User: The target is a CHRD domain-containing protein from Streptomyces, perhaps just one domain of it, and the binder is a nanobody of 118 residues.
Target sequence: MRVSTAAATAALGAAALLASTAGTATAAPAAPADPVGGHGTHLVLLDGAQEVPGPGDPDGTGRFLYRISHGKLCYKLSVENVAPPTAAHIHIGQSGEAGPVIVTLNTPPENGSSSGCIRAQRTQTEANASTVLTYWELQGIKQNPFFFYTNVHNAQFPAGAVRGQL
Starting nanobody: QVKLEESGGGLVQAGGSLRLSCAASGRTFSIYIAGWFRQTPGKERELVAAIFWRDGNTHYADSVKGRFTISRDNAKSTVYLQMNSLKPEDTAVYYCAAKVSDSSGWYWGPGTQVTVSS

Structure prediction before any mutation:
Amino acid sequence: MRVSTAAATAALGAAALLASTAGTATAAPAAPADPVGGHGTHLVLLDGAQEVPGPGDPDGTGRFLYRISHGKLCYKLSVENVAPPTAAHIHIGQSGEAGPVIVTLNTPPENGSSSGCIRAQRTQTEANASTVLTYWELQGIKQNPFFFYTNVHNAQFPAGAVRGQL
Amino acid sequence: QVKLEESGGGLVQAGGSLRLSCAASGRTFSIYIAGWFRQTPGKERELVAAIFWRDGNTHYADSVKGRFTISRDNAKSTVYLQMNSLKPEDTAVYYCAAKVSDSSGWYWGPGTQVTVSS
């Protein structure tokens, strides 16, 4: 499933896994500093058509890069052509359904990106349930990414502007 | 407030079958997804199978596809795991779990031991 998503990213999806630069005459000072770069990184493409209830933003897009290692999920979330985001989440939910939040992500700026790492813990409390993953939720994303999605909300689309299945 | 209780574990020879049951009680109408997880000593708890409560769509870990079947009976608020063609590698404590739409976490049963001998 994650390999199929790379194909949807266009023909250059493989270069993203290597934090590629143009690699030719340019010193590539714009070379991506990718905190989730390297093998084992998964790319998720977000758009408004995937949102439920929906559709979300017809022109909005997003990219969610994530990697799971050493009991952590690390990520970079970016959006384009959306009104200023107000929240970002990972949810448990099948394609075509809305499901509950499992963790809150750092909200990306309008036409920009956010990043972070979320450490899995054995237990959650009501106070931290939206800021940590349980160990089984992390394992669920690792083994069954299809059951999870990422989305970004804004005031224009409070139920979600853009969404992508992991 | 959902309570889960597993049953049906035990000792079985390789190639055999077992059926696990998980009775849910409390606010069972709020269950969004239920599933079976398993854990061996020293390893992380892993998803075995999951079922979406309303439409019954299922998902399986690759290691159990074709051998295990998850099902549910919404009227009895019960989730089942039929385990066929059991292998010694399936030996684990099996946990029933559910995620509800209005809770921040998962509800877990106490677990039931499954032991597959060669």
């Amino acid at each position: 499933m994650r390999v199929s998503t790379a194909a949807a990213t266009a023909a250059l999806g493989a270069a993203a896994l290597l934090a590629s630069t143009a690699g030719t005459a340019t010193a590539a000072p714009a070379a991506p500093a990718d905190p989730v770069g390297g093998h084992g990184t998964h790319l998720v493409l977000l758009d408004g058509a995937q949102e439920v209830p929906g559709p979300g933003d017809p022109d909005g897009t997003g990219r969610f890069l994530y990697r799971i290692s050493h009991g952590k999920l690390c990520y970079k979330l970016s959006v384009e052509n959306v009104a200023p985001p107000t929240a970002a989440h990972i949810h448990i939910g099948q394609s075509g359904e809305a499901g509950p939040v499992i963790v809150t992500l750092n909200t990306p700026p309008e036409n920009g990106s956010s990043s972070g790492c979320i450490r899995a813990q054995r237990t959650q409390t009501e106070a931290n349930a939206s800021t940590v993953l349980t160990y089984w939720e992390l394992q669920g994303i690792k083994q069954n990414p299809f059951f999870f999605y990422t989305n970004v909300h804004n005031a224009q689309f409070p139920a979600g502007a853009v969404r992508g299945q992991l | 407030q959902v309570k889960l209780e597993e049953s049906g574990g035990g000792l079985v020879q390789a190639g055999g079958s077992l059926r696990l049951s998980c009775a849910a009680s409390g606010r069972t109408f709020s269950i969004y997804i239920a599933g079976w997880f398993r854990q061996t000593p020293g390893k992380e708890r892993e998803l075995v199978a999951a079922i979406f409560w309303r439409d019954g769509n299922t998902h399986y870990a690759d290691s159990v596809k074709g051998r295990f079947t998850i099902s549910r009976d919404n009227a009895k608020s019960t989730v089942y795991l039929q385990m066929n063609s059991l292998k010694p590698e399936d030996t684990a404590v099996y946990y029933c779990a559910a995620k509800v739409s209005d809770s921040s976490g998962w509800y877990w049963g106490p677990g039931t031991q499954v032991t597959v001998s060669s």
What does the site look like?

Model: It mixes greasy and charged surface. The target offers I92, P100, W136 and F147 as hydrophobic patches, E97, E126 and E137 as negative charges, and Q94 and Q124 as polar partners. Much of it is loop, with helical stretches around A129 and W136. Structures and outcomes here are all a model's computations, not measurements. Residues are numbered straight along each chain, not by an antibody scheme.

User: Would you expect Y32E, in CDR1, to help this binder engage the target?

Model: No, it is predicted to hinder engagement, so the starting design stays the best. The binder's Y32 packs against the target's I92, G93, G99 and P100 and hydrogen-bonds to E97. For E32, the model finds no placement it trusts. A likely reason is charge: glutamate brings a negative group towards E97, which is also negative.

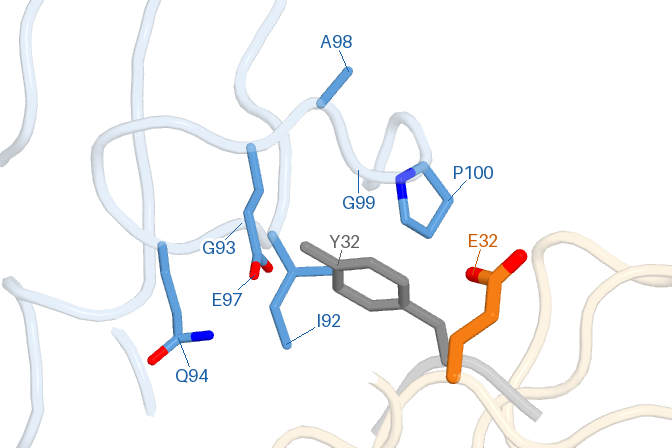
Y32E near target residues I92, E97 and P100, with the old side chain in gray, the new one in orange and the target in blue. In every panel, a dashed line is a polar contact in that particular model; only those that persist from model to model count as bonds in the text.

User: Classify the effect of N57D, in CDR2, on interface affinity: enhancing, neutral or detrimental?

Model: Detrimental, by prediction, and the swap is dropped. N57 hydrogen-bonds to the target's Q94, while D57 has no reliable modelled position. The binder's D55 already sits close to E97 with the same charge, so a second aspartate in this loop probably adds repulsion.

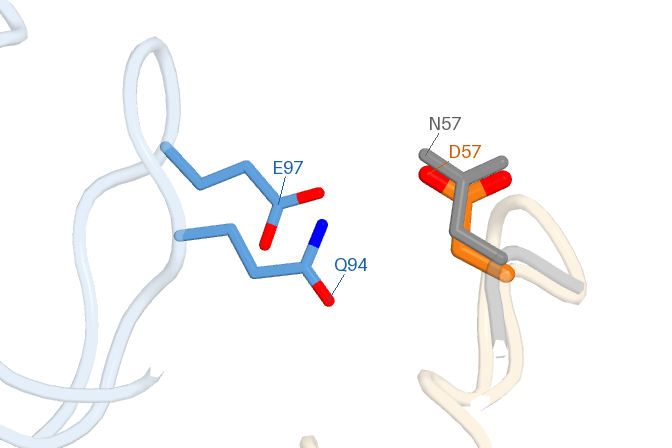
N57D beside target residues Q94 and E97.

User: Which direction does binding move with G105L, in CDR3?

Model: Upward, and by a large predicted margin, so this mutant becomes the best design so far. G105 has no side chain and only grazes the target's Q124. L105 packs against Q124, E126 and A129. The gain plausibly comes from greasy surface filling a spot the glycine left almost unused.

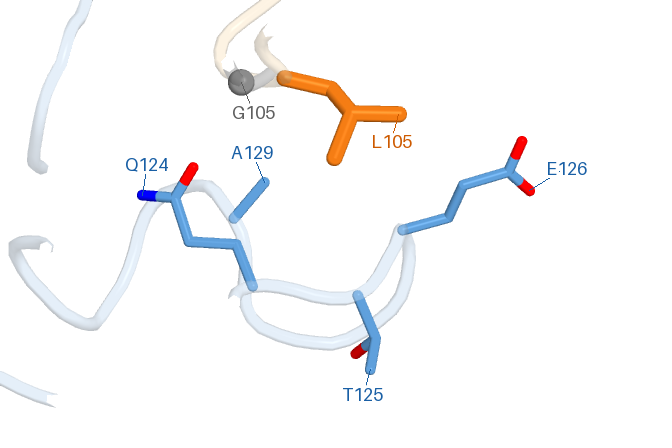
G105L beside target residues Q124, E126 and A129.

User: Keeping L105, take K99N in CDR3. Does the binder become less sticky toward the target?

Model: Yes, less sticky, according to the model, and K99 is kept. In the best design so far, K99 packs on the target's I92, P100 and I102 and forms a salt bridge with E137. N99 keeps only P100. W106 of the binder picks up contacts with I92 and E137, but these don't appear to make up for it. Asparagine is shorter and uncharged, which would explain the lost reach and the lost salt bridge.

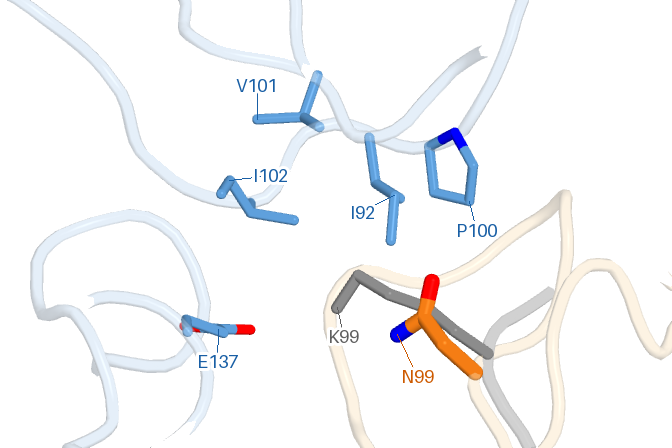
K99N beside target residues I92, P100 and E137.

User: Would you expect F52Y, in CDR2, to help the binder engage?

Model: No, it should hinder engagement badly, the model predicts, and F52 stays. The puzzle is that both side chains pack on the target's Q94 and F147, so the listed contacts don't explain the drop. The only chemical difference is tyrosine's added hydroxyl, which may be unwelcome here.

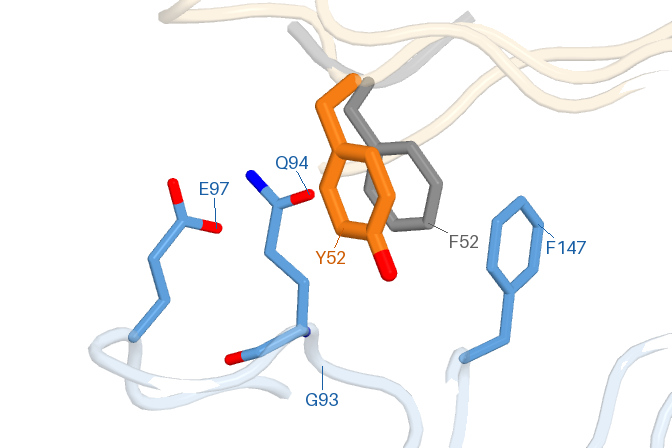
F52Y beside target residues Q94 and F147.

User: Classify S104T, in CDR3: enhancing, neutral or detrimental for affinity?

Model: Neutral, as predicted, so the best design so far is unchanged. The side chain of S104 hydrogen-bonds to the backbone of the target's V101 and packs on A129 and S130. T104 keeps only A129, though the binder's L47 gains contact with W136. That gain may offset the loss, but the contacts alone can't settle it.

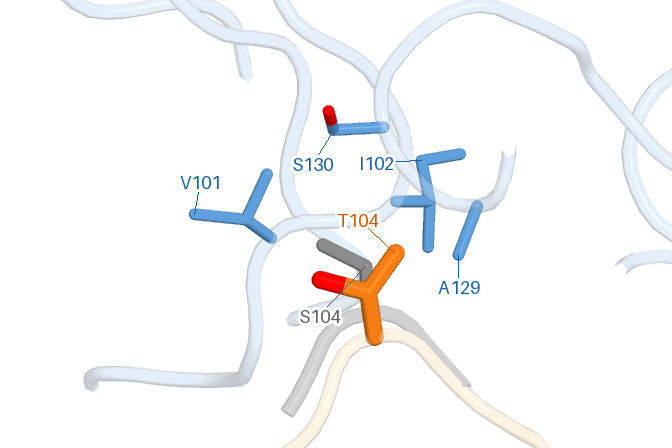
S104T beside target residues V101, A129 and S130.

User: Which direction does binding move with I33F, in CDR1?

Model: Upward again, with a large predicted gain, and F33 joins L105 in the best design so far. I33 packs only on the target's I92, whereas F33 reaches both I92 and F147. The binder's W106 also gains contacts with I92 and E137 and a hydrogen bond from its backbone to Q124. K99 gives up I102 and its salt bridge with E137, yet the design still comes out well ahead. A larger aromatic ring probably suits this greasy pocket.

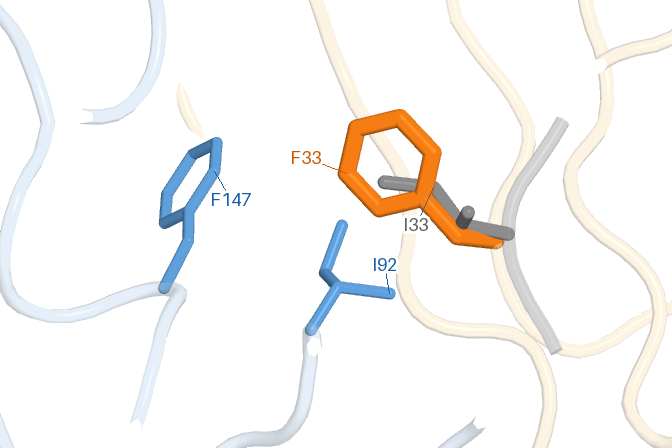
I33F beside target residues I92 and F147.

User: With F33 and L105 in place, try F52P. Is the binder less sticky toward the target?

Model: Yes, far less sticky in the prediction, and the swap is rejected. F52 packs on the target's Q94 and F147; P52 gets no dependable placement. Proline has no aromatic ring to offer F147, and it stiffens the backbone, so either could be at work.

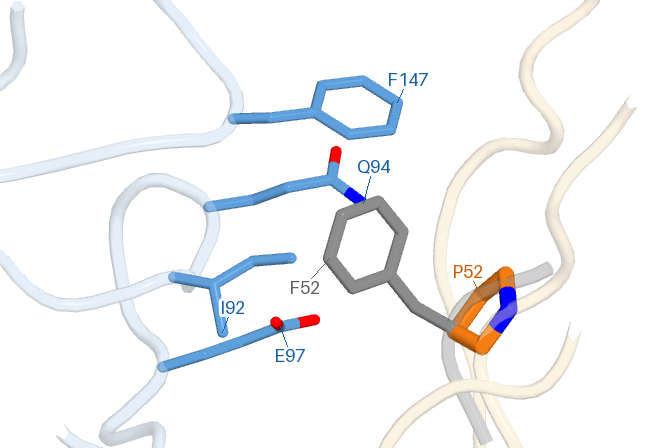
F52P beside target residues I92, Q94 and F147.

User: S101 in CDR3 hardly meets the target. Would S101G help engagement?

Model: No, it is predicted to hinder it strongly, and S101 remains. Both residues make only slight contact with the target's P100, so the direct contacts say little. What changes is next door: W106 loses the hydrogen bond from its backbone to Q124. Glycine is more flexible, so it may be loosening the loop.

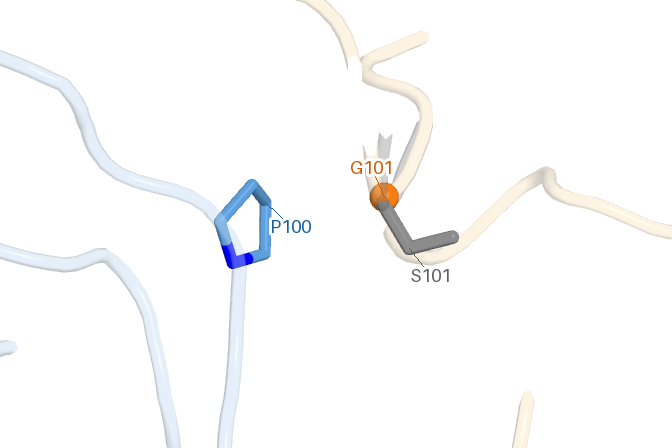
S101G beside target residue P100.

User: Back to position 57. How would you classify N57L: enhancing, neutral or detrimental?

Model: Detrimental, and heavily so in the model's view; N57 stays. L57 packs on the target's F147 but loses the hydrogen bond to Q94, which a hydrocarbon side chain can't make. Y32 also loses its packing on E97, and W106 its backbone hydrogen bond to Q124. It seems that added grease doesn't replace polarity here.

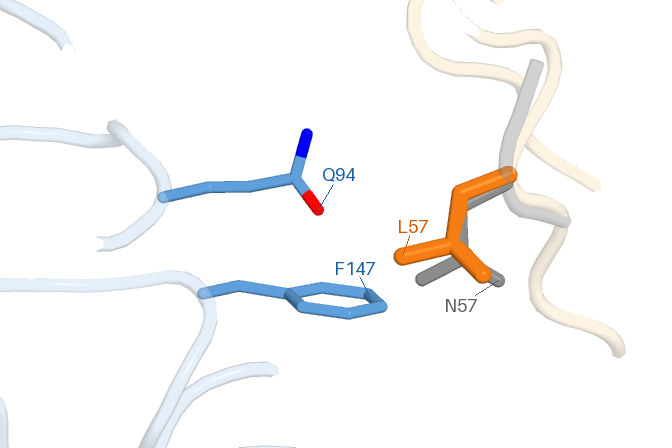
N57L beside target residues Q94 and F147, with the old binder laid onto the new pose.

User: Which direction does binding move with A50I, in CDR2?

Model: Downward, sharply, by prediction, so A50 is kept. Alanine and isoleucine both pack on the target's F147. With I50, though, F33 loses its own contact with F147 and Y32 loses E97, while K99 regains a salt bridge with E137. The bulkier side chain is probably crowding its neighbours.

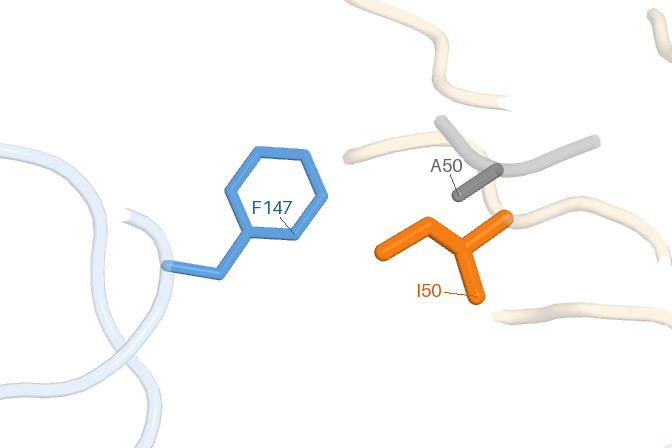
A50I beside target residue F147.

User: With S104A, does the binder become less sticky toward the target?

Model: No, equally sticky, as far as the model can tell, and the best design so far stands. S104 and A104 both pack on the target's A129 and S130. Elsewhere, H59 merely trades N144 for F146. The serine hydroxyl doesn't seem to matter much, which fits the flat result for S104T.

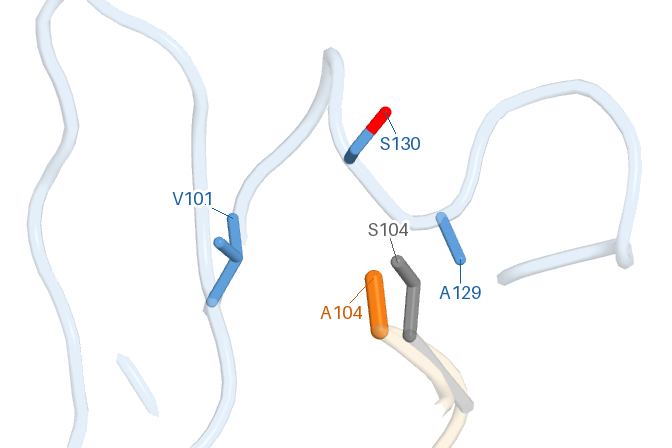
S104A beside target residues V101, A129 and S130.

User: K99N did poorly. Would you expect K99L to help engagement?

Model: Yes, it should help, with a plain predicted gain, and L99 joins F33 and L105 in the best design so far. K99 here packs on the target's P100, and its side chain hydrogen-bonds to the backbone of V101. L99 gives up that bond but packs on both I92 and P100, and F52 also gains I92. L105 loses T125 and W106 loses I92. Leucine is greasy where asparagine is polar, which likely suits I92 and P100 better.

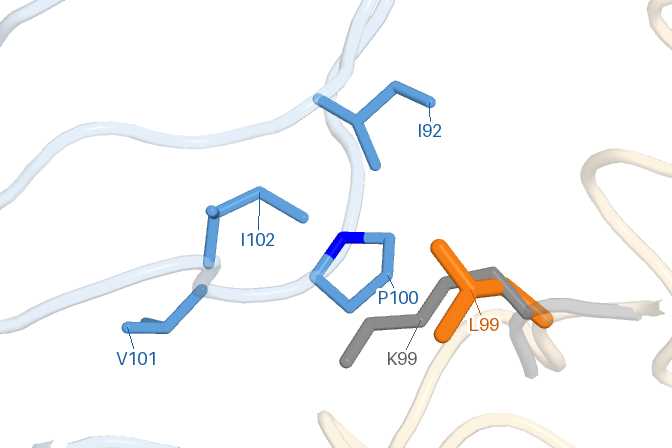
K99L beside target residues I92, P100 and V101.

User: How about Y32D: enhancing, neutral or detrimental?

Model: Detrimental, with a large predicted loss, so Y32 stays. Y32 packs on the target's G93, E97, G99 and P100, and its side chain hydrogen-bonds to E97 and to the backbone of Q94. D32 keeps only P100. R54 loses E97 as well, and A50 loses F147. As with Y32E, a small acid replaces a broad aromatic ring and probably repels E97.

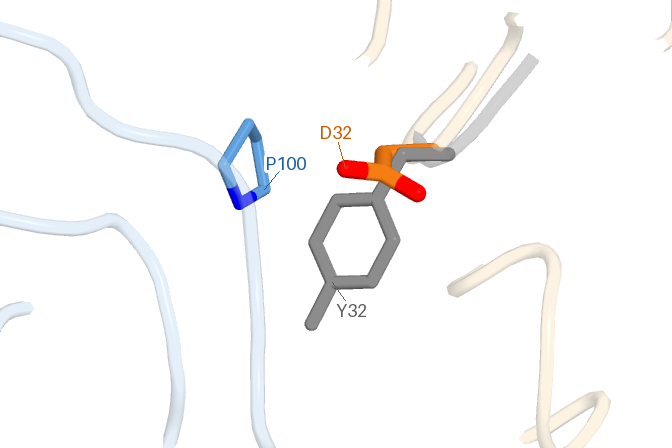
Y32D beside target residue P100, with the old binder laid onto the new pose.

User: Which direction does binding move with R54H, in CDR2?

Model: Downward, by a wide margin in the prediction, and R54 is retained. R54 packs on the target's E97, which H54 only grazes. Y32 gains I92 but loses its packing on E97 and its bond to the backbone of Q94. Histidine is shorter and usually carries less positive charge, so it is probably a weaker match for a glutamate.

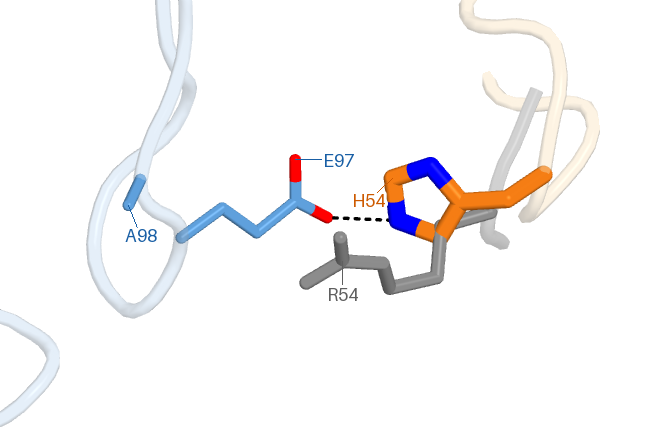
R54H beside target residues E97 and A98.

User: And with R54S, is the binder less sticky toward the target?

Model: Yes, much less sticky, the model predicts, so the arginine stays. S54 does hydrogen-bond to E97, but the packing of the long arginine chain is gone. Together with R54H, this suggests that both length and positive charge count here.

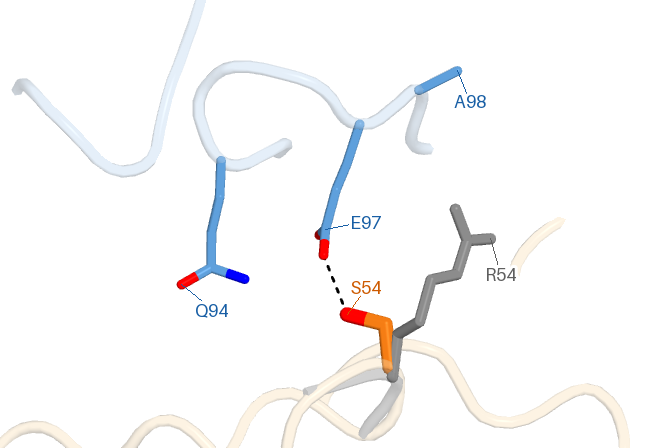
R54S beside target residues Q94, E97 and A98.

User: Would S103R, in CDR3, help the binder engage the target?

Model: No, it should hinder engagement considerably, by prediction, and S103 stays. S103 barely meets the target's P100, while R103 forms a salt bridge with E126. Meanwhile Y32 and R54 both lose their packing on E97, and A50 loses F147. The new charge pair probably costs more in disturbed neighbours than it returns.

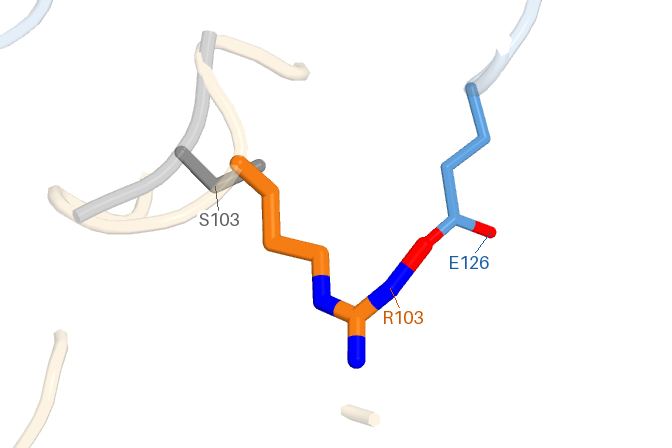
S103R beside target residue E126.

User: Classify N57S: enhancing, neutral or detrimental?

Model: Neutral, as modelled, so N57 is left in place. Both side chains hydrogen-bond to the target's Q94, and Y32 gains I92 with serine. Serine is small, polar and uncharged, so it plausibly does the same job as asparagine, unlike the aspartate and leucine tried before.

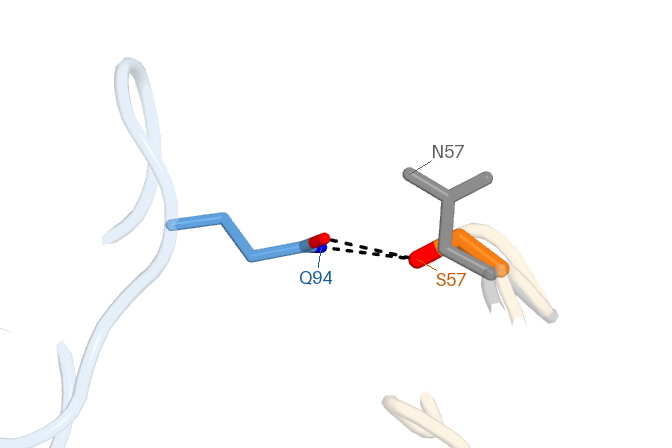
N57S beside target residue Q94.

User: So which design comes out best overall?

Model: The one carrying I33F, K99L and G105L, predicted to be far better than the start. Whether it truly binds is unknown.
Best design overall: QVKLEESGGGLVQAGGSLRLSCAASGRTFSIYFAGWFRQTPGKERELVAAIFWRDGNTHYADSVKGRFTISRDNAKSTVYLQMNSLKPEDTAVYYCAALVSDSSLWYWGPGTQVTVSS

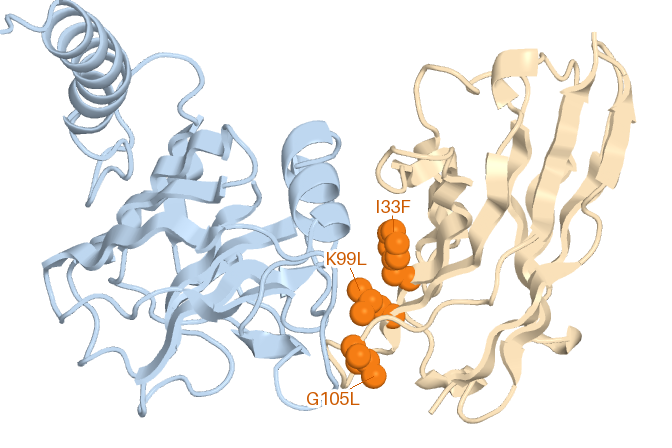
The whole complex, with the target in pale blue, the binder in pale orange and the side chains changed from the start, at 33, 99 and 105, as orange spheres.

User: What does this target want from a binder, then?

Model: The predictions favor greasy side chains facing its greasy patches: phenylalanine at 33 against I92 and F147, leucine at 99 against I92 and P100, and leucine at 105 against Q124, E126 and A129. They favor keeping phenylalanine at 52, where even tyrosine does badly for reasons the contacts don't show, and small alanine at 50, where isoleucine seems to crowd.

Around E97, they favor tyrosine at 32 and arginine at 54, and both acids tried at 32 do poorly. Position 57 wants a small, uncharged polar group that can bond to Q94: asparagine or serine, not aspartate or leucine. Position 104 tolerates serine, threonine or alanine. W106, never varied, touches W136 and E137 in the final model, so it looks worth keeping.

What to avoid is extra negative charge near E97, and changes at 101 or 103 that look harmless because those residues hardly touch the target. Glycine at 101 and arginine at 103 both coincide with lost contacts elsewhere, and a new salt bridge doesn't rescue the latter.